# Changing a minibinder against a copper(I)-binding protein

The target, a copper(I)-binding protein from Rhodobacterales: MKLPVAAVLAFALSAGFVQAEPVRQGDLEIDAAWARASIGSSRPGAAYFTVRNLGDEADRLTGLSSPVSAMPMLHETTLSEGISRMAHVEAAEIPAGGELTLEPGGMHVMLMELTTPLKEGATFPLTLTFEAGGEITVEVPVFGPGATGPAE

The starting binder, 63 residues long: MDAFELIVPAEKVAQFENLVVDYQNPDSAVPIEVEKISEDEYLMRLRGVDEELQAFLRELKKQ

Folding the sequences together gives this model.
């Protein structure tokens, strides 16, 4: 395996790291999946991941499903001239040889209509539907509600 | 709704901005103003943020 030696040797300090394992199906690789713990009883959750397209043809993320949310959706937020605006994204392209990155302050999964609270330390399945790549399910670890990334 | 104001350490401004951005209501617009008030502190002024998110941000600041 080609793991960097420093990552393997990252010591007492990184022994508590929880990182989602990459999931590969065909030409697509899903990596760095994570979510924040939910706040309140009715506020949508937020989840993030990276999709890498290792193939020669573009693909599109067209659907999302999970038992924790009755209506998971892609949203993108832009901050322009001091105004944050959030809008639904119907489908997201992953260029051939490129990637799609969901991250805080940008594109993210809104887990609307949570059926259960997302608790720090838990995991939940998220199924991604791709136009060419089919359905891929990843396990999503949940971090603190103020988390800035999966290294919590 | 009146503006919600919060003083945050400079190193946490991006974290708090991203939380507002990610937790705002769907299909909404939230004015965000950030003003440096000292070397180490910024005033964030937010409009259209509900009481639940305001309470969360106040609690997060204490940590």
């Amino acid at each position: 395996m080609k793991l960097p030696v420093a990552a393997v040797l990252a010591f007492a300090l990184s022994a508590g790291f929880v990182q989602a394992e990459p999931v590969r199906q065909g030409d697509l690789e899903i990596d760095a999946a994570w979510a924040r713990a939910s706040i309140g009883s009715s506020r949508p959750g937020a989840a993030y991941f990276t999709v890498r397209n290792l193939g020669d043809e573009a693909d599109r993320l067209t659907g999302l499903s999970s038992p924790v949310s009755a209506m998971p959706m892609l949203h993108e937020t832009t901050l322009s001239e001091g105004i944050s605006r959030m809008a639904h994204v119907e489908a997201a392209e992953i260029p051939a040889g490129g990637e799609l990155t969901l991250e805080p302050g940008g594109m993210h999964v809104m887990l609307m209509e949570l059926t259960t609270p997302l608790k720090e330390g838990a995991t939940f399945p998220l199924t991604l539907t791709f136009e060419a790549g089919g359905e891929i399910t990843v396990e999503v670890p949940v971090f603190g509600p103020g988390a800035t990334g999966p290294a919590e | 709704m009146d503006a919600f104001e919060l003083i945050v350490p400079a190193e946490k401004v991006a974290q708090f901005e991203n939380l507002v951005v990610d937790y705002q209501n769907p299909d909404s617009a939230v004015p965000i103003e950030v003003e440096k008030i000292s070397e180490d502190e910024y005033l964030m002024r937010l409009r259209g943020v509900d009481e639940e998110l305001q309470a969360f941000l106040r609690e997060l600041k204490k940590q």

The target's site combines strands carrying R36, Y48, S84 and M86 with loops carrying I39, R43, P44, P145 and G146. The binder meets it with two helices, a strand and connecting loops. All structures and outcomes here are computed rather than measured, and may be mistaken.

Each design changes the running best, initially the starting binder. Residues belong to the binder unless assigned to the target.

## D to T at position 27, D to E at 50, E to I at 52

D27 makes a backbone hydrogen bond with target M86, while D50 and E52 form salt bridges with target R43. Claim: this design binds better than the running best. Agree or disagree?

Prediction: Disagree; it binds far worse. No reliable pose emerges. Disturbing both acids beside target R43 is a plausible cause, though no change is isolated.

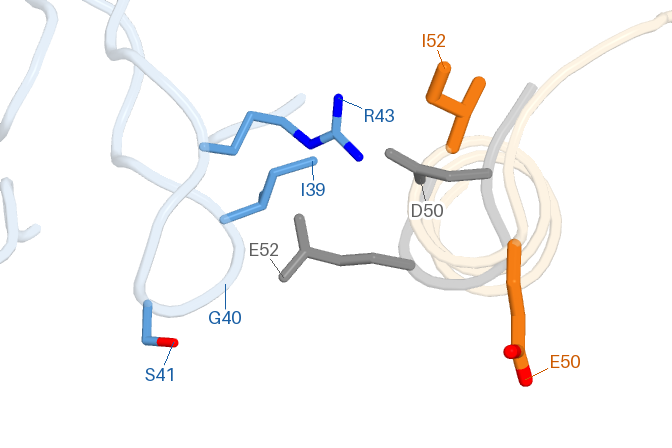
E to I at 52 and D to E at 50, overlaid on the earlier pose, with old side chains gray, new ones orange and target residues, including I39 and R43, blue. In every panel, a dashed line is a polar contact in that particular model; the text goes by what most predictions agree on, which may be fewer bonds.

## Q to H at position 15, D to H at 22, S to A at 28

Q15 and S28 hydrogen-bond to target G146 and M86, respectively. D22 pairs with target R36 and hydrogen-bonds to target Y48 and G105. Are these changes a help, a hindrance, or neither?

Prediction: A hindrance. The binder's placement becomes uncertain, perhaps because histidine cannot reproduce D22's polar network, although the other changes may contribute.

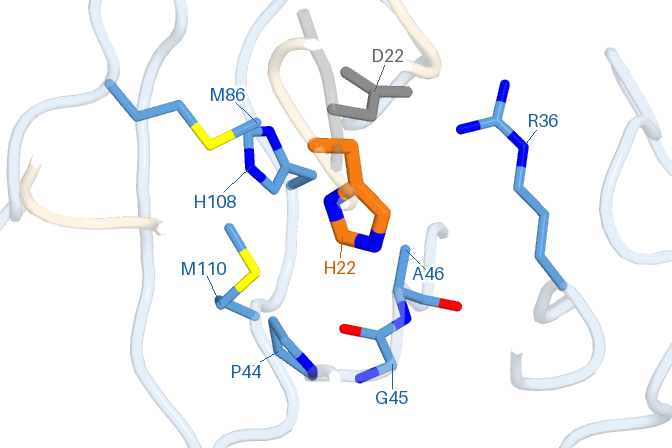
D to H at 22, near target R36 and H108.

## N to F at position 25

N25, in a loop, only grazes target R43 and M86. Does this design retain, exceed, or fall short of the running best's binding?

Prediction: It exceeds it and becomes the running best. F25 rests against target S42, R43 and P44, probably because its broad ring covers surface that the small amide leaves open. Elsewhere, I32 gains contact with target L79, while A29 loses target R85.

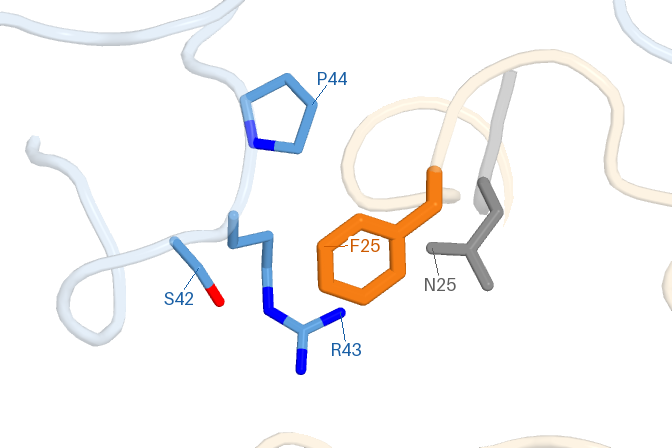
N to F at 25, beside target S42, R43 and P44.

## L to Y at position 19, D to E at 50

L19, in the first helix, lies against target R36 and G146; D50 pairs with target R43. May I ask whether these changes reduce the binder's hold?

Prediction: Yes, greatly. The binder finds no dependable position. Tyrosine may crowd the helix contact, or the longer acid may misplace its charge.

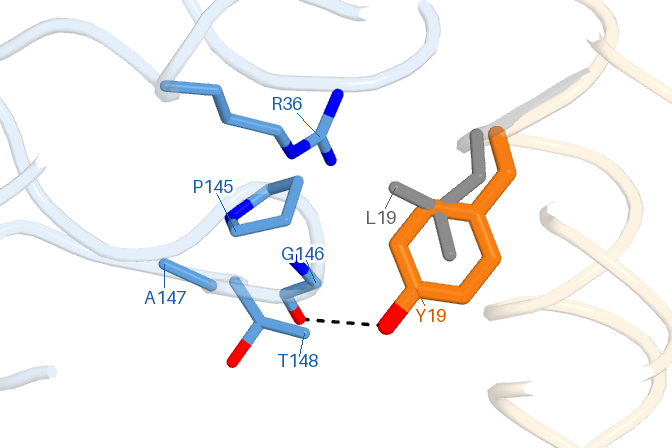
L to Y at 19, near target R36 and G146.

## V to I at position 30

V30, in a strand, bonds backbone to backbone with target S84. Claim: isoleucine makes a better binder. Agree or disagree?

Prediction: Disagree; it is about equal, and V30 stays. The hydrogen bond persists, and both of these beta-branched residues presumably suit the strand.

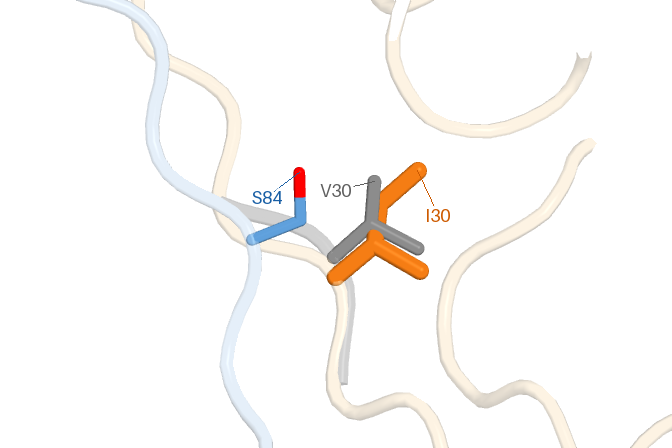
V to I at 30, beside target S84.

## L to K at position 19, A to L at 29, E to V at 52

L19 contacts target R36 and G146, A29 skims the target strand around S84, and E52 meets target I39 and R43. What is your verdict: help, hindrance, or neither?

Prediction: A large hindrance, with no trustworthy pose. Adding a positive charge and removing a negative one near the target's arginines may both be costly.

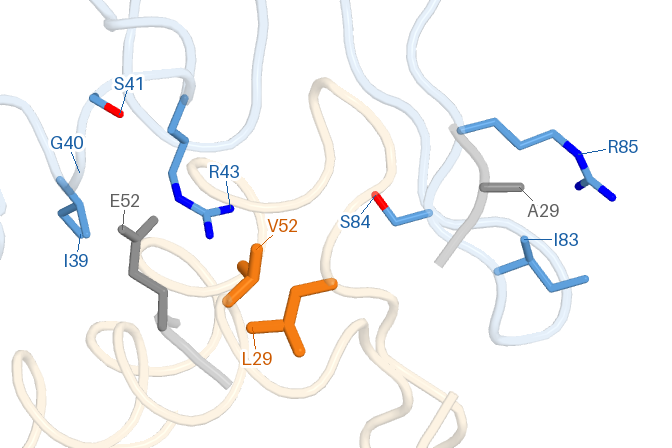
E to V at 52 and A to L at 29, overlaid on the earlier pose near target R43 and R85.

## F to Q at position 25

F25 covers target S42, R43 and P44. Does glutamine match, exceed, or fall short of the running best?

Prediction: It falls short. Q25 only brushes target R43 and M86, much as asparagine does, and I32 loses target L79. This supports the idea that the ring's packing matters.

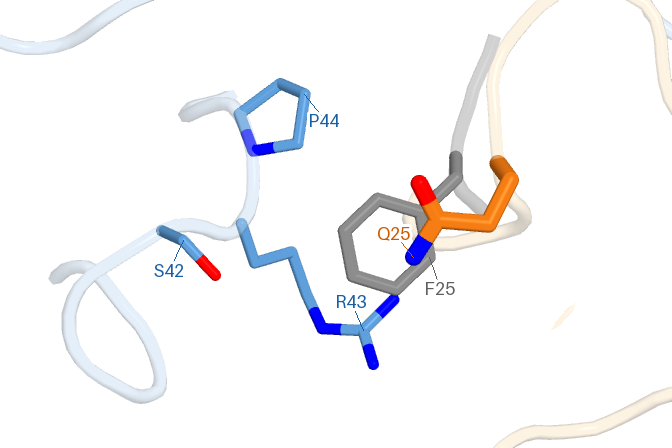
F to Q at 25, beside target S42, R43 and P44.

## V to N at position 30

V30 holds target S84 through its backbone. Does asparagine loosen the binder's hold?

Prediction: Yes, the hold is reduced. The backbone bond survives, so the contacts do not explain the loss. Asparagine's lower preference for strands, compared with valine or isoleucine, might.

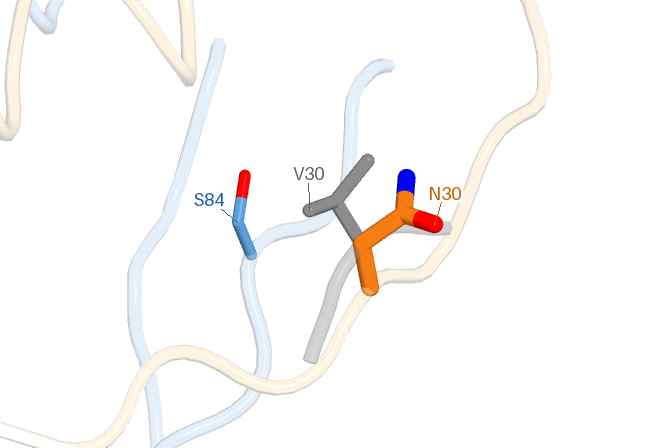
V to N at 30, beside target S84.

## F to I at position 25, S to T at 28, V to I at 30

F25 spans target S42 to P44, S28 lightly touches target S84 to M86, and V30 bonds to target S84. Claim: this design beats the running best. Agree or disagree?

Prediction: Disagree; it binds worse. I25 keeps only target R43, while positions 28 and 30 retain their contacts. Since I30 alone is neutral, the missing ring is the leading suspect.

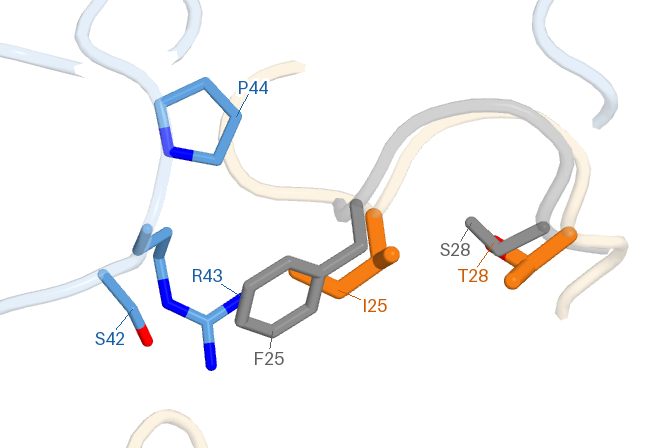
F to I at 25 and S to T at 28, with target R43 and P44.

## Y to L at position 23, E to Y at 52

Y23 nestles among target R36, I39 and R43 and hydrogen-bonds to the target backbone at A37 and P145. E52 pairs with target R43. Do these changes help, hinder, or do neither?

Prediction: They hinder binding severely, leaving the pose unresolved. Lost hydrogen bonds or a lost salt bridge could be responsible; this pair cannot distinguish them.

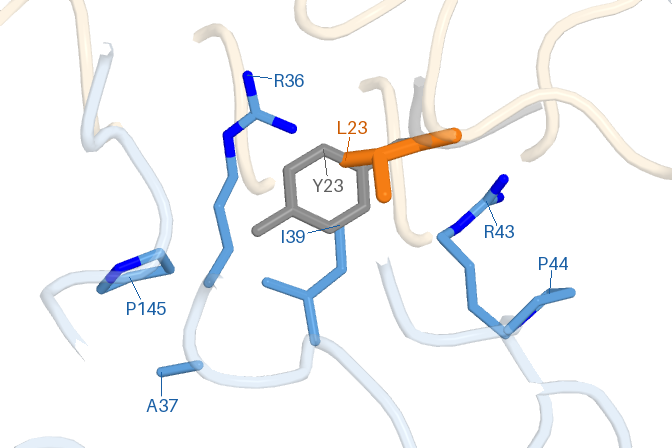
Y to L at 23, among target R36, I39 and R43.

## F to K at position 56

F56, in the second helix, presses against target I39 and P145. Does lysine retain, exceed, or fall short of the running best's binding?

Prediction: It falls far short, and no convincing complex forms. This single change suggests that the nonpolar patch needs a hydrophobic partner and tolerates a charge poorly.

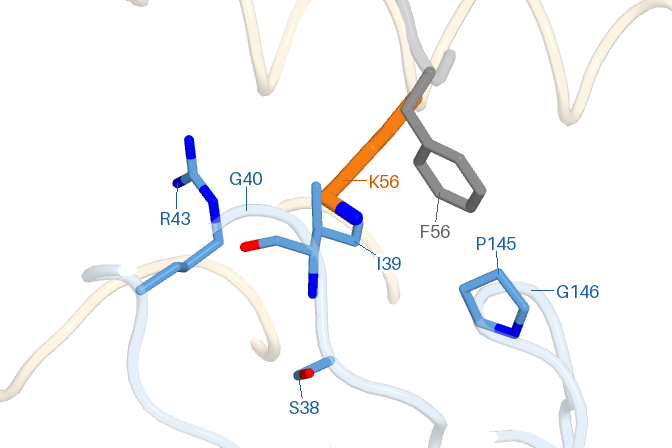
F to K at 56, overlaid on the earlier pose near target I39 and P145.

## E to Y at position 17, Q to L at 24, D to Y at 50

E17 grazes target L79, Q24 hydrogen-bonds to target S84, and D50 pairs with target R43. Might these changes weaken the hold?

Prediction: Yes, sharply. New contacts cannot be assigned reliably. Leucine lacks glutamine's hydrogen-bonding amide and tyrosine lacks aspartate's charge, so either loss could matter.

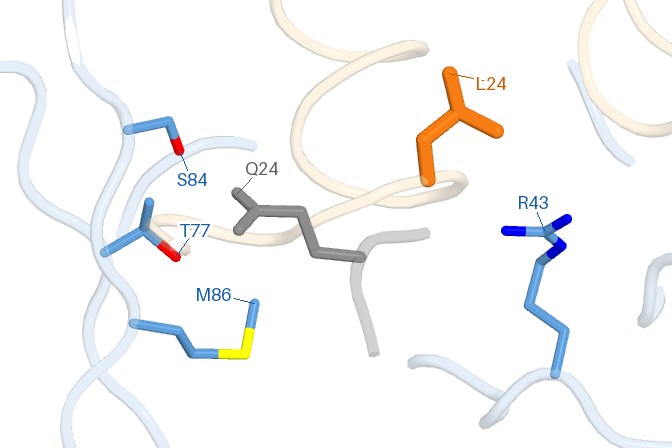
Q to L at 24, overlaid on the earlier pose near target S84 and M86.

## Q to W at position 24, S to V at 28, A to Q at 29

Q24 bonds to target S84 and leans on target M86; S28 and A29 hardly touch that strand. Claim: these changes improve binding. Agree or disagree?

Prediction: Disagree; binding is much worse and the pose uncertain. Bulky tryptophan may disrupt the bonds to target S84, though its effect is not isolated.

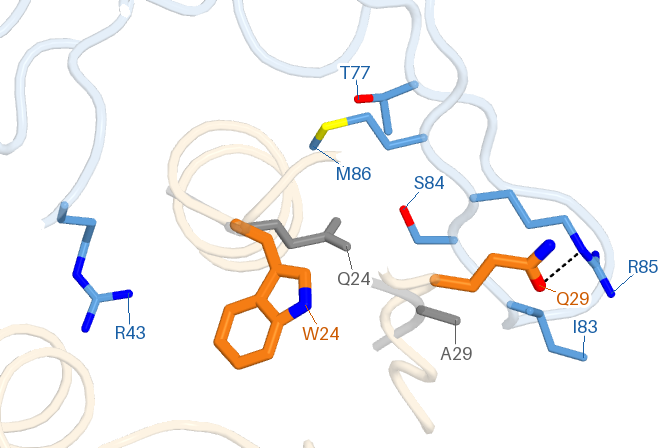
Q to W at 24 and A to Q at 29, near target S84 and M86.

## D to Y at position 22, Y to D at 23, F to W at 25

D22 bonds to target R36 and Y48, Y23 lies against target R36, I39 and R43, and F25 covers target S42 to P44. Your verdict: help, hindrance, or neither?

Prediction: A major hindrance, without a credible pose. Swapping the acid and the ring probably mismatches both sites, and tryptophan cannot be judged separately.

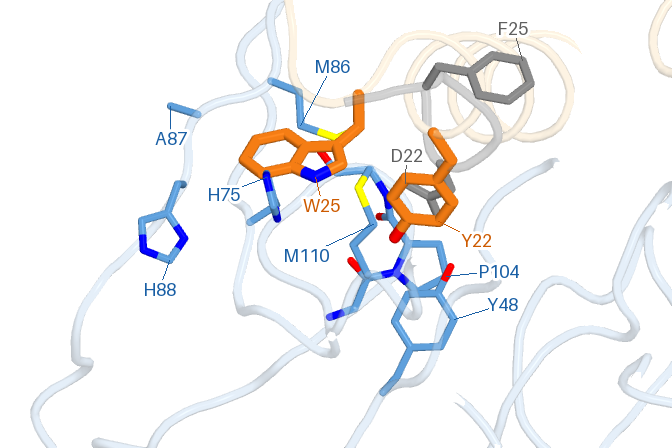
D to Y at 22 and F to W at 25, overlaid on the earlier pose with target Y48 and M86.

## L to S at position 19, L to M at 53, F to W at 56

L19 contacts target R36 and G146, L53 scarcely reaches target I39 and R43, and F56 covers target I39 and P145. Does this design match, exceed, or fall short of the running best?

Prediction: It falls far short, with no settled placement. Serine may be too small and polar, or tryptophan too large; methionine's part is unclear here.

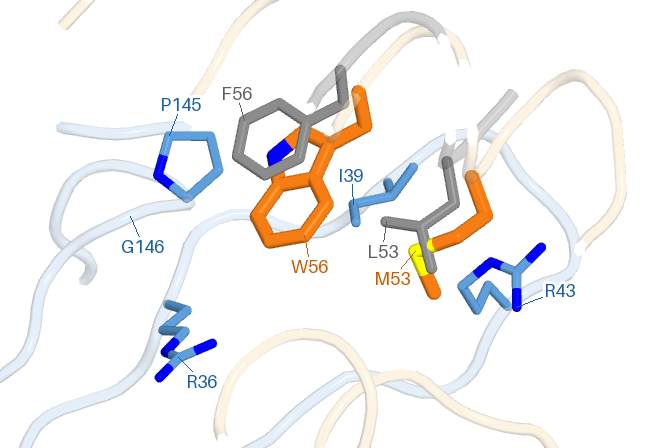
F to W at 56 and L to M at 53, near target I39 and P145.

## L to I at position 19, L to M at 53

L19 rests on target R36 and G146, while L53 only brushes target I39 and R43. May I ask whether this pair reduces the hold?

Prediction: No, the hold becomes firmer, and both changes enter the running best. I19 keeps target G146 but loses target R36, and M53 now lies against target I39 and R43. Y23 trades its hydrogen bond to target P145 for packing. Methionine's flexible reach may explain the gain, but neither change is tested alone.

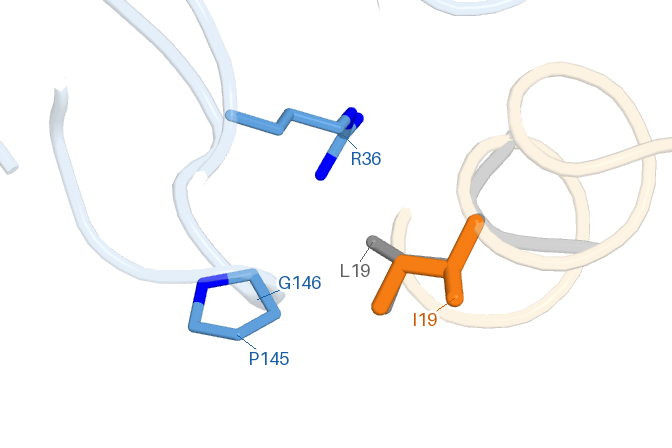
L to I at 19, near target R36, P145 and G146.

## F to M at position 25, S to F at 28

F25 sits against target R43 and P44; S28 skims target S84 to M86. Claim: this design is the better binder. Agree or disagree?

Prediction: Disagree; it binds worse. M25 keeps only target P44, and F28 remains peripheral. Although P26 gains target H75, losing the ring at 25 probably costs more.

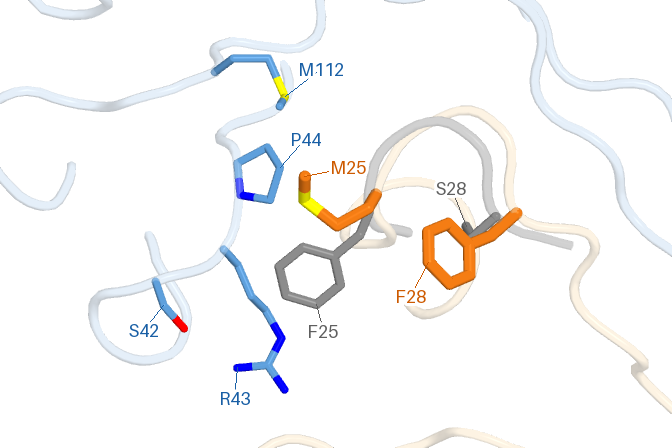
F to M at 25 and S to F at 28, with target P44 and M112.

## D to T at position 50, E to M at 52

Both acids form salt bridges with target R43, and E52 also touches target I39. Is replacing them a help, a hindrance, or neither?

Prediction: A large hindrance. No pose is dependable, plausibly because neither neutral replacement can balance the arginine's charge.

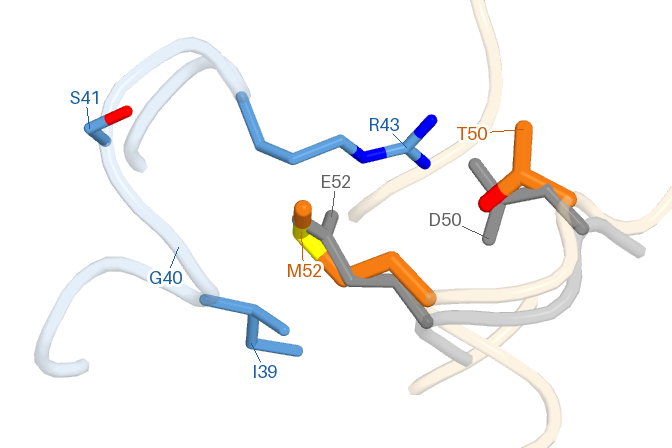
D to T at 50 and E to M at 52, near target I39 and R43.

## E to Q at position 17, Y to L at 23, K to A at 62

E17 and K62 have no lasting target contact. Y23 touches target R36, I39, R43 and P145 and hydrogen-bonds to target A37. Does this design retain, exceed, or fall short of the running best's binding?

Prediction: It exceeds it, and all three changes are kept. L23 contacts target R36, I39 and R43 and newly reaches target G45 and A46. D22 loses its salt bridge to target R36 but gains target H108. Q17 merely grazes target L79 and A62 makes no steady contact, so leucine's fit is a likely, unisolated cause. That points toward Y52 in the earlier loss involving L23, although the backgrounds differ.

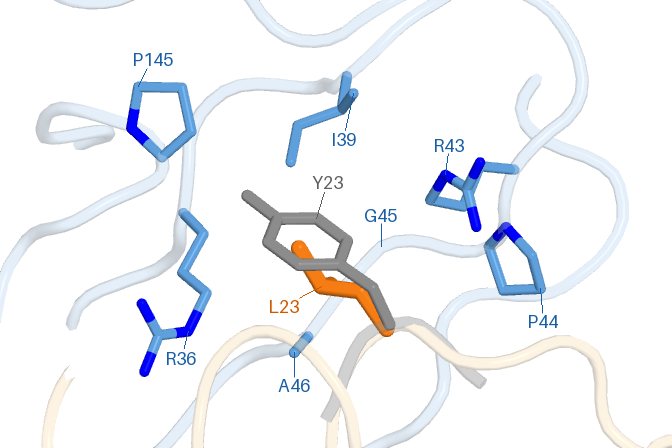
Y to L at 23, among target I39, R43, G45 and A46.

## What does this target want from a binder?

The overall best design carries Q17, I19, L23, F25, M53 and A62. It has a confidently modelled interface and is predicted to bind far better than the start.

Its sequence: MDAFELIVPAEKVAQFQNIVVDLQFPDSAVPIEVEKISEDEYLMRLRGVDEEMQAFLRELKAQ

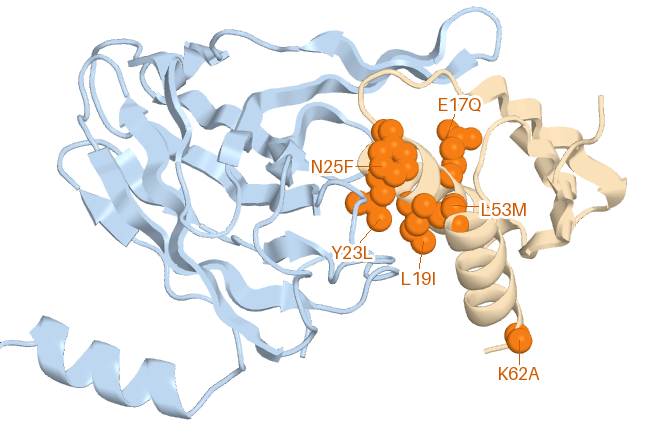
The final complex, with the target pale blue, the binder pale orange and changed side chains as orange spheres.

The predictions favor nonpolar cover for the target's loops: I19 against target G146, L23 and M53 around target I39 and R43, and F56 over target I39 and P145. At position 25 they favor phenylalanine against target S42 to P44, while neighboring P26, never varied, meets target M110 and M112.

They also favor keeping the polar anchors: acidic D50 and E52 beside target R43, D22 bonding to target Y48 and G105, and Q24's amide at target S84. Evidence for these comes from combined changes. Position 30 pairs with the target's backbone and suits valine or isoleucine.

The predictions disfavor lysine at 56, asparagine at 30 and amides at 25, each isolated by a single change. Less certainly, they argue against tyrosine, lysine or serine at 19, and against replacing the polar anchors.